Student: How can a nanobody grip a mostly helical surface where nonpolar side chains lie among polar groups and exposed backbone? That is the problem at this site on a SpoIIAA-like protein from Sphingomonadaceae.

The target is: MYTARFHHDHQLLDIAWHRLFTPAEVAAYTHDITARFLAEKFRPGYRLLIDMAGCGGPQPQETLAAFRDNMRLFPKASRIAIVATGAVQRRQVTRVMTQPYLRLFDHAAAARAWLTGAAD

The starting nanobody is: QVQLVESGGGLVQAGGSLRLSCAASGFTVSTAYMNWFRRAPGKEREFVAAIFPIGGSTFYTDSVQGRFTISRDHAKNTVSLQMNSLRPEDTAVYYCAALYLGPDDPYAYWGQGTRVTVSA

The predicted pose of the binder on its target:
């Protein structure tokens, strides 16, 4: 469903989505991420990568509602990089995620470079 | 000032029950991702149970599913862990933890822990 890695250098939360979520899977995902955020001692102002390129398409509306409901109070990142390659998926992201510190990328390497400041 | 204080630990025989309580101050428990973790002797902290803000969804580690129940009490501003059918493997220090999004950049907060010993 997804992989998540917590890198303490630059407080990078590196997530890749491998398929579409159901609302129940969004709840399980949110639980896993919150428990690991606590265990790894991450702080607000962390850097967030979500690589959506592996999903095969945009998330269903019921799933978007589940993400909003479950993640609404989650600690805020200081930079968000989204990797998305499909036009429909990219339009979904820009419609739903309006944070001024969010950027879209077509490759994960460029996204990670921007999140860590290494891309200059 | 955010503070979490656990209570209700003790010595109990296998098959018995205990109810742990976590009193929160400085925030309202319904606005946070509230968690219970435990640390058995010689082991790392492990997730036990969580209750989400807003909708109140609950999550449990597999080994306690069906035996433990997390709940919250708005009037007392507490989170509880009802532990039934206790086993010697449940022996640990139990910690309350919160991800709280408040007016001052929220952090992960941990209590001091309460000791649970389950005798055979």
């Amino acid at each position: 469903m997804y992989t998540a890695r917590f890198h303490h250098d630059h407080q990078l939360l590196d997530i890749a989505w491998h398929r579409l979520f159901t609302p129940a899977e969004v709840a399980a995902y949110t639980h896993d991420i919150t428990a690991r955020f606590l265990a790894e001692k991450f702080r607000p102002g962390y850097r967030l990568l979500i690589d959506m390129a592996g999903c095969g398409g945009p998330q269903p509306q019921e799933t978007l509602a589940a993400f909003r409901d479950n993640m609404r109070l989650f600690p805020k990142a200081s930079r968000i990089a989204i990797v998305a390659t499909g036009a429909v998926q990219r339009r979904q992201v820009t419609r739903v995620m309006t944070q001024p510190y969010l950027r879209l990328f077509d490759h994960a390497a460029a996204a990670r470079a921007w999140l860590t400041g290494a891309a200059d | 000032q955010v503070q979490l204080v656990e209570s209700g630990g003790g010595l109990v025989q296998a098959g018995g029950s205990l109810r742990l309580s976590c009193a929160a101050s400085g925030f309202t428990v319904s606005t946070a991702y509230m968690n219970w973790f435990r640390r058995a002797p010689g082991k790392e902290r492990e997730f036990v149970a969580a209750i989400f803000p807003i909708g109140g969804s609950t999550f449990y580690t597999d080994s306690v599913q069906g035996r433990f129940t997390i709940s919250r009490d708005h009037a007392k501003n507490t989170v509880s862990l009802q532990m039934n059918s206790l086993r010697p493997e449940d022996t640990a220090v139990y910690y309350c933890a919160a991800l709280y999004l408040g007016p001052d950049d929220p952090y992960a907060y941990w209590g001091q822990g309460t000791r649970v010993t389950v005798s055979a």

Tutor: Every structure and every effect on binding we discuss is computed, not measured. Numbering runs sequentially along each chain, without an antibody scheme. Each round makes swaps in the incumbent, the best binder so far.

Student: Binder Tyr107, in CDR3, rests against target Arg43 and Pro44. What does Tyr107Asp do?

Tutor: Computed binding goes down sharply, and no reliable pose emerges. A short carboxylate probably cannot replace the ring's broad contact with that target loop.

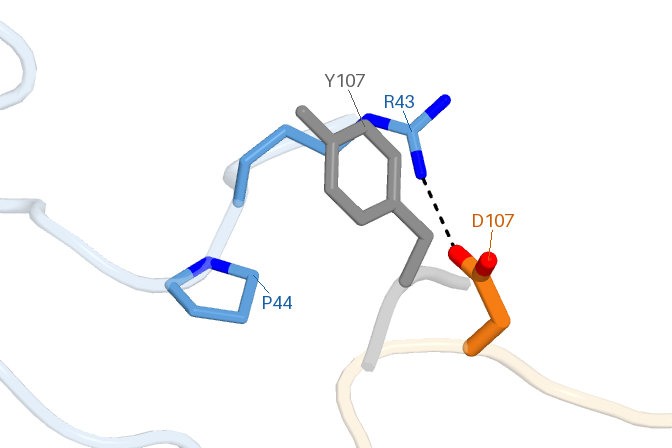
Tyr107Asp near target Arg43 and Pro44, with the old side chain gray, the new one orange and target residues blue. The close-ups each come from a single predicted structure, whose polar contacts are dashed; only those that persist from model to model count as bonds in the text.

Student: In CDR1, Tyr33 touches target Thr34, Leu73 and Phe74 and hydrogen-bonds to the backbone of Asn70. What about Tyr33Phe?

Tutor: It is predicted to be very damaging, leaving the binder's placement uncertain. Only the hydroxyl is removed, which suggests that its hydrogen bond matters.

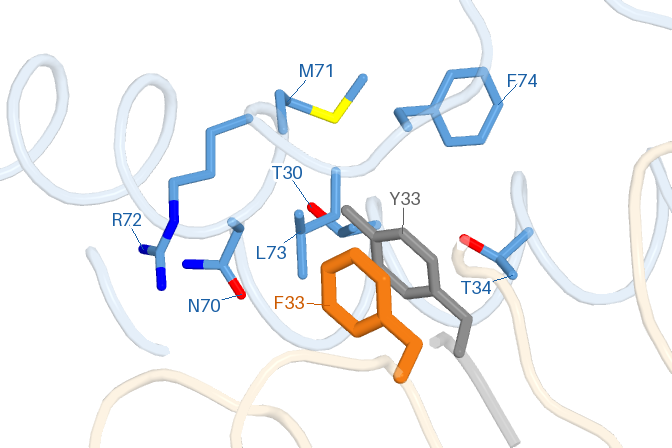
Tyr33Phe among target residues including Thr34, Asn70, Leu73 and Phe74.

Student: And Phe52His/Pro106Ile? Phe52, in CDR2, contacts target Ala27, Thr30, His31 and Asn70, while Pro106, in CDR3, only grazes target Pro44.

Tutor: Computed binding goes up, making this the incumbent. His52 hydrogen-bonds to the target's Asn70 backbone, and Ile106 covers target Leu73, Phe74 and Pro75. The pose shifts: binder Tyr33 now bonds to target His31 instead of Asn70, and binder Asp105 to the backbone of target Lys76. The added nonpolar packing may be responsible, but neither swap is tested alone.

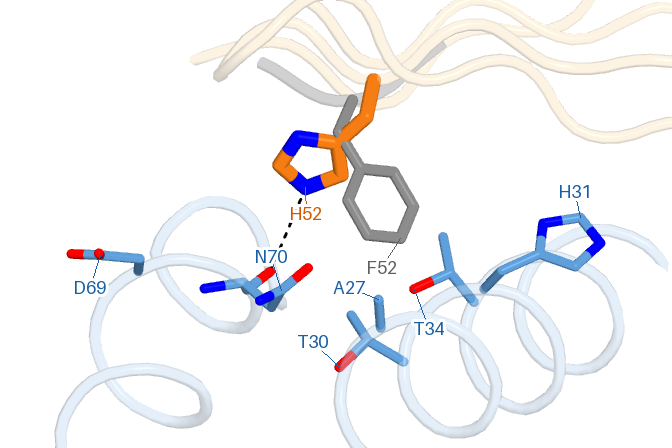
Phe52His with target residues including Ala27, Thr30, His31 and Asn70.

Student: Phe59, in CDR2, leans on target His31 in this incumbent. How does Phe59Leu fare?

Tutor: It is expected to hurt badly, and yields no trustworthy pose. A flat ring may fit against histidine better than a branched chain does.

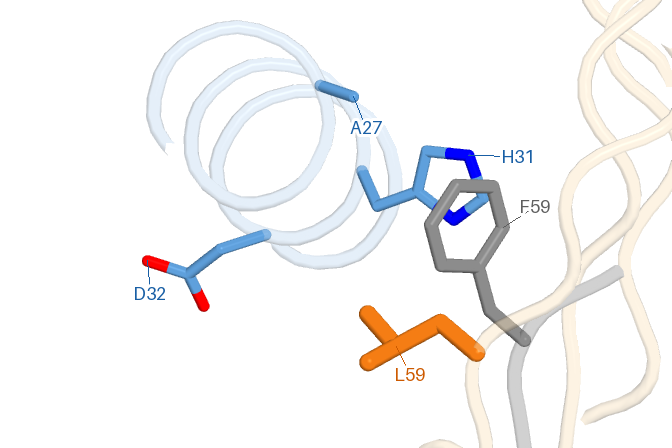
Phe59Leu beside target Ala27, His31 and Asp32.

Student: Leu99, in CDR3, meets target Thr34, Leu38 and Pro75. What happens with Leu99Val?

Tutor: Computed binding goes far down, with no dependable placement. Valine is also nonpolar, but probably too short to span those residues.

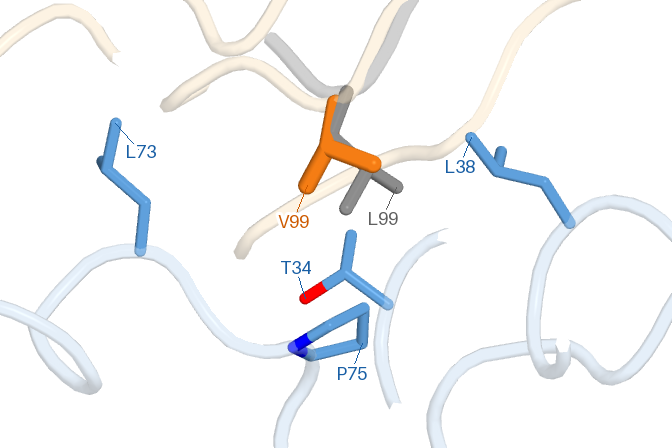
Leu99Val with target Thr34, Leu38, Leu73 and Pro75.

Student: What about Ile106Tyr, where isoleucine covers target Leu73, Phe74 and Pro75?

Tutor: That is predicted to be highly damaging. Tyrosine keeps those partners and adds target Pro44 and Lys76, but binder Asp105 loses its bond to Lys76 and binder Tyr107 leaves Pro44. The larger ring may crowd its neighbours.

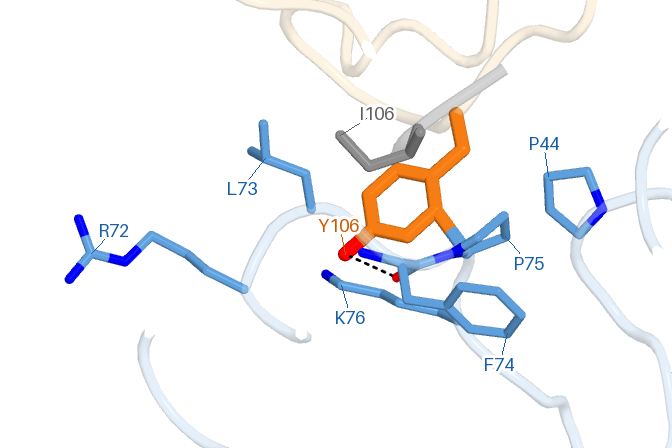
Ile106Tyr beside target Pro44 and Arg72 through Lys76.

Student: Binder Tyr33 currently bonds to target His31 and touches Thr34. What does Tyr33Gln give?

Tutor: A steep drop in computed binding, and no convincing pose. Since phenylalanine also fares poorly, the position seems to need both ring and hydroxyl.

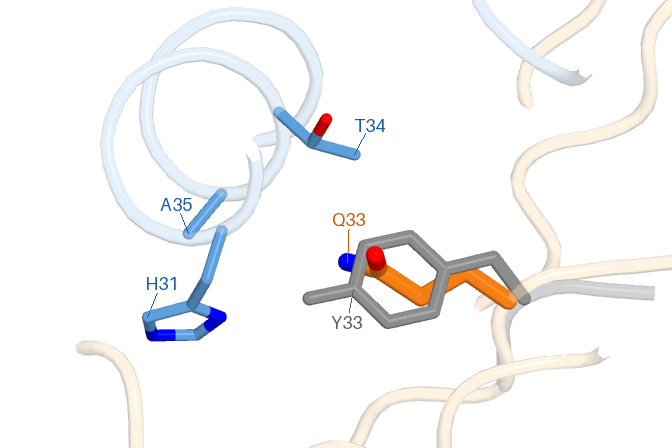
Tyr33Gln laid onto the earlier design's pose, with target His31, Thr34 and Ala35.

Student: This round is Ile54Asp/Asp105Gln. Ile54, in CDR2, touches target Arg72; Asp105 contacts target Pro44 and Lys76, bonding to the latter's backbone. What follows?

Tutor: The pair is expected to hurt. The binder adopts a different pose, where Asp54 forms a salt bridge with target Lys41 and Gln105 merely brushes target His31. The bridge apparently fails to compensate for the old arrangement, though neither swap can be blamed individually.

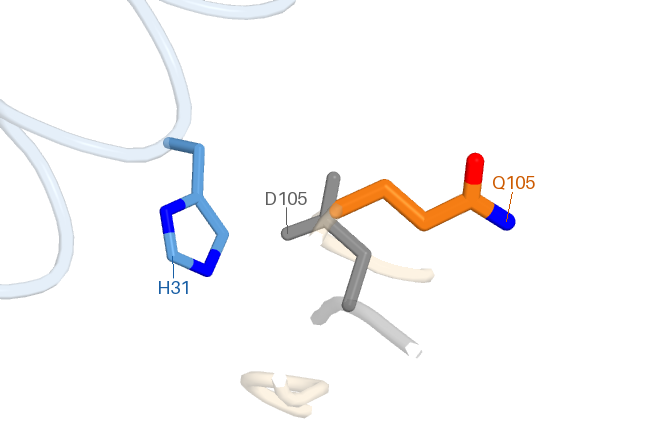
Asp105Gln near target His31, with the old binder laid onto the new pose.

Student: Ala97, in CDR3, has no consistent target contact in the incumbent. What of Ala97Ser?

Tutor: Computed binding goes down heavily, and the pose becomes uncertain. The contacts do not explain this.

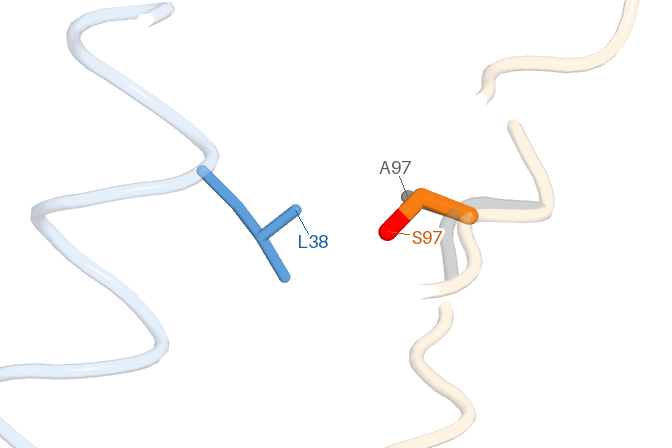
Ala97Ser laid onto the earlier design's pose, near target Leu38.

Student: Its neighbour Ala98 only skims target Leu38. And Ala98Arg?

Tutor: It is predicted to be severely damaging, with no reliable complex. Perhaps a long, charged side chain disturbs the base of CDR3.

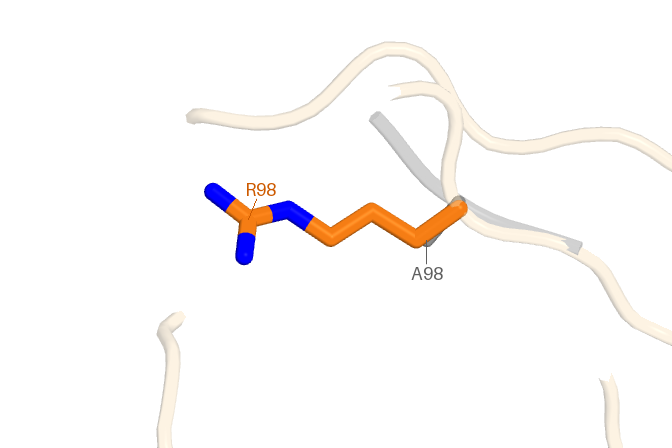
Ala98Arg laid onto the earlier design's pose, with no target residue close enough to draw.

Student: Binder Asp105 sits against target Pro44 and Lys76, with that backbone bond. What does Asp105Asn do?

Tutor: The swap is predicted to be advantageous and joins the incumbent. Asparagine makes the same contacts, so they offer no explanation. A neutral amide may simply be easier to bury partly than a carboxylate.

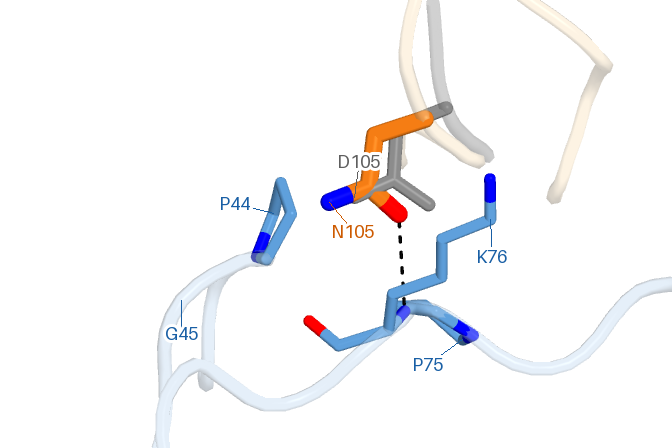
Asp105Asn with target Pro44, Gly45, Pro75 and Lys76.

Student: Binder Ile106 still lies on target Leu73, Phe74 and Pro75. How about Ile106Glu?

Tutor: Computed binding goes down. Glutamate leaves that patch and scarcely reaches target Pro44, while binder Asn105 loses its hold on target Lys76. A charge probably suits this nonpolar surface poorly.

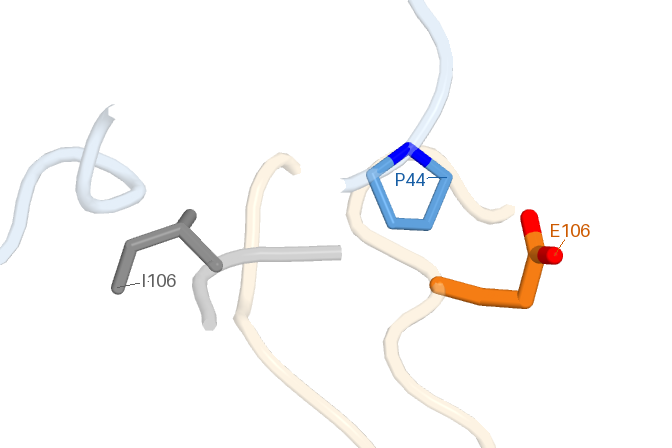
Ile106Glu near target Pro44, with the old binder laid onto the new pose.

Student: And Ile106Tyr over the same patch, now with Asn105 beside it?

Tutor: It is expected to hurt greatly here too. Tyrosine touches the same three target residues, so the contacts leave the loss unexplained, though both rounds suggest that side-chain shape matters.

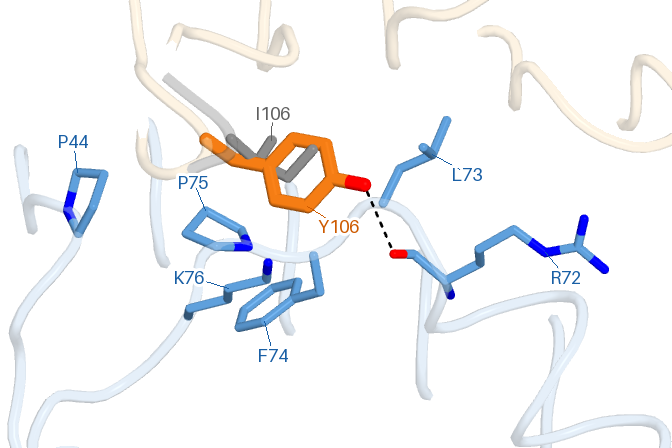
Ile106Tyr with target residues including Leu73, Phe74 and Pro75.

Student: Binder His52 touches target Asn70 and bonds to its backbone. What comes of His52Leu?

Tutor: This is expected to help, and it becomes the incumbent. Leu52 settles against target Ala27, Thr30 and His31. Binder Tyr33 trades its bond to His31 for one to the Asn70 backbone and gains contact with target Thr30 and Leu73. Leucine plausibly covers the helix while freeing that backbone for tyrosine.

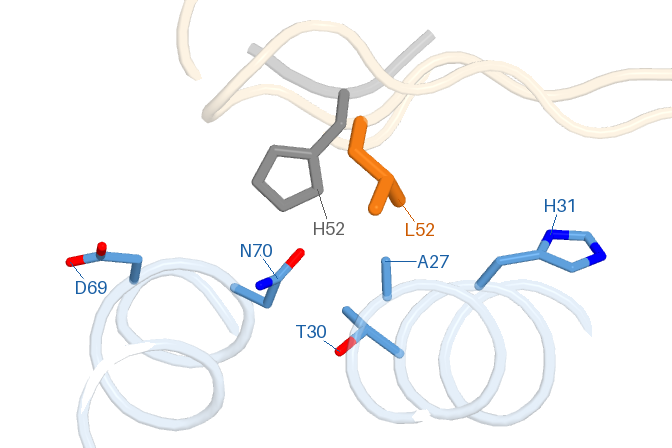
His52Leu with target Ala27, Thr30, His31, Asp69 and Asn70.

Student: With Leu52 against target Ala27, Thr30 and His31, what does Leu52Gln do?

Tutor: It sends computed binding far down. Glutamine only grazes target Asn70, and binder Tyr33 returns to target His31. That fits a preference for nonpolar packing here.

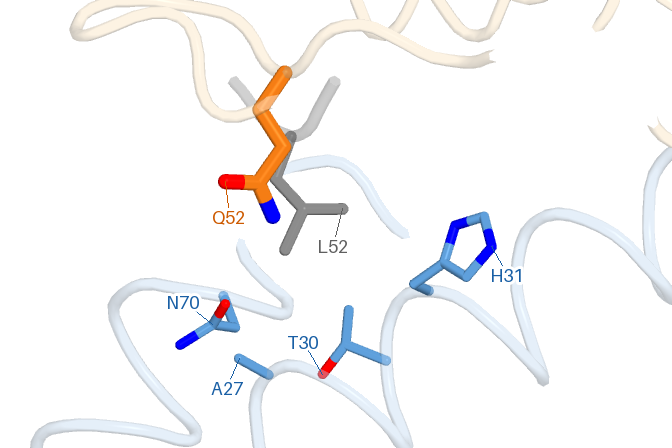
Leu52Gln with target Ala27, Thr30, His31 and Asn70.

Student: What about Asn105Leu, where asparagine touches target Pro44 and bonds to the Lys76 backbone?

Tutor: It is predicted to be damaging. Leucine hardly reaches Pro44, and binder Ile106 loses its three target partners. The hydrogen bond, which leucine's side chain cannot supply, may hold this stretch of CDR3 in place.

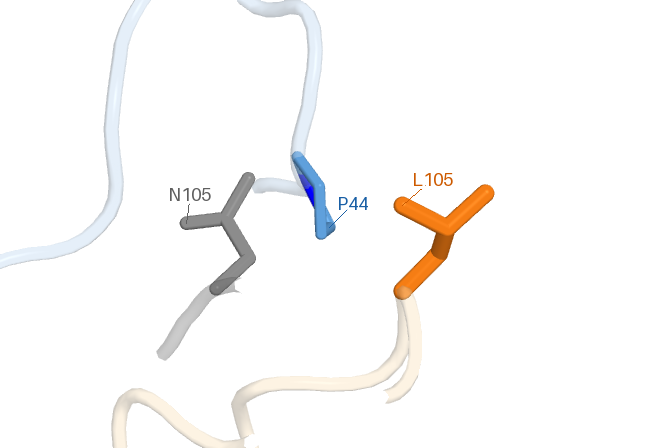
Asn105Leu near target Pro44, with the old binder laid onto the new pose.

Student: Binder Ala98 still makes only glancing contact with target Leu38. How does Ala98Ile fare?

Tutor: Computed binding goes down steeply, without a credible pose. Charged and nonpolar replacements both do badly, so size is the likelier problem.

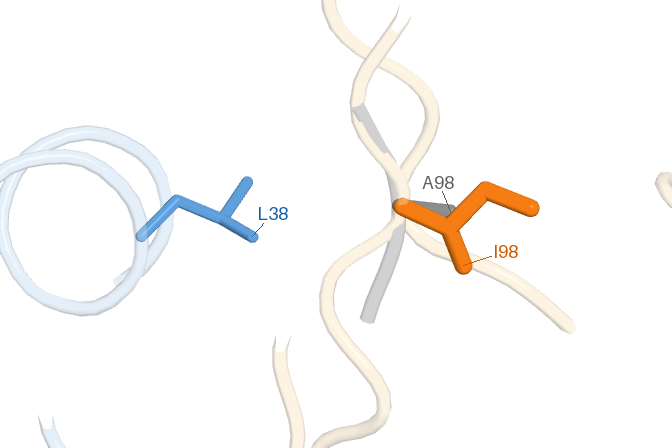
Ala98Ile laid onto the earlier design's pose, near target Leu38.

Student: Which design comes out best overall?

Tutor: The one carrying Phe52Leu/Asp105Asn/Pro106Ile relative to the start. Its predicted binding is far better, and its interface is modelled with confidence.

Its sequence is: QVQLVESGGGLVQAGGSLRLSCAASGFTVSTAYMNWFRRAPGKEREFVAAILPIGGSTFYTDSVQGRFTISRDHAKNTVSLQMNSLRPEDTAVYYCAALYLGPDNIYAYWGQGTRVTVSA

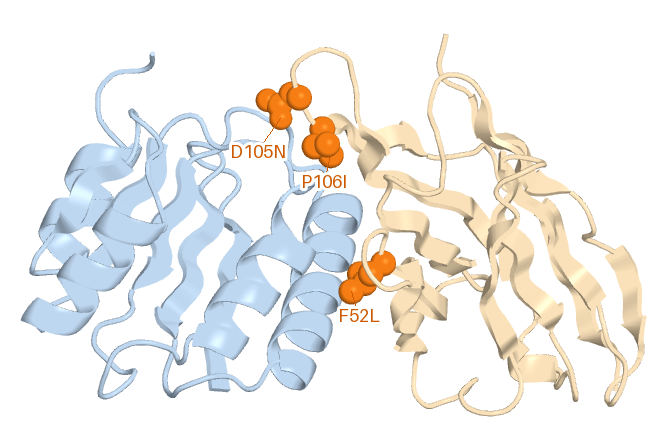
The final complex, with the target pale blue, the binder pale orange and the Phe52Leu/Asp105Asn/Pro106Ile side chains as orange spheres.

Student: So what does this target want from a binder?

Tutor: The predictions favor closely fitted nonpolar side chains: Leu52 and aromatic Phe59 on the target helix around Ala27 and His31, Leu99 reaching between target Leu38 and Pro75, Ile106 over target Leu73 through Pro75, and Tyr107 on target Pro44. Binder framework residues Phe37, Phe47 and Trp110 add packing, though no swap tests them.

They also favor two hydrogen bonds to the target's backbone, from binder Tyr33 to Asn70 and from the small, neutral binder Asn105 to Lys76. Alanine is preferred at binder positions 97 and 98, despite little contact. The predictions argue against bulk at 98, a negative charge at 106 or 107, a large ring at 106, glutamine at 52, a shorter chain at 99, and stripping Tyr33 of its hydroxyl or its ring.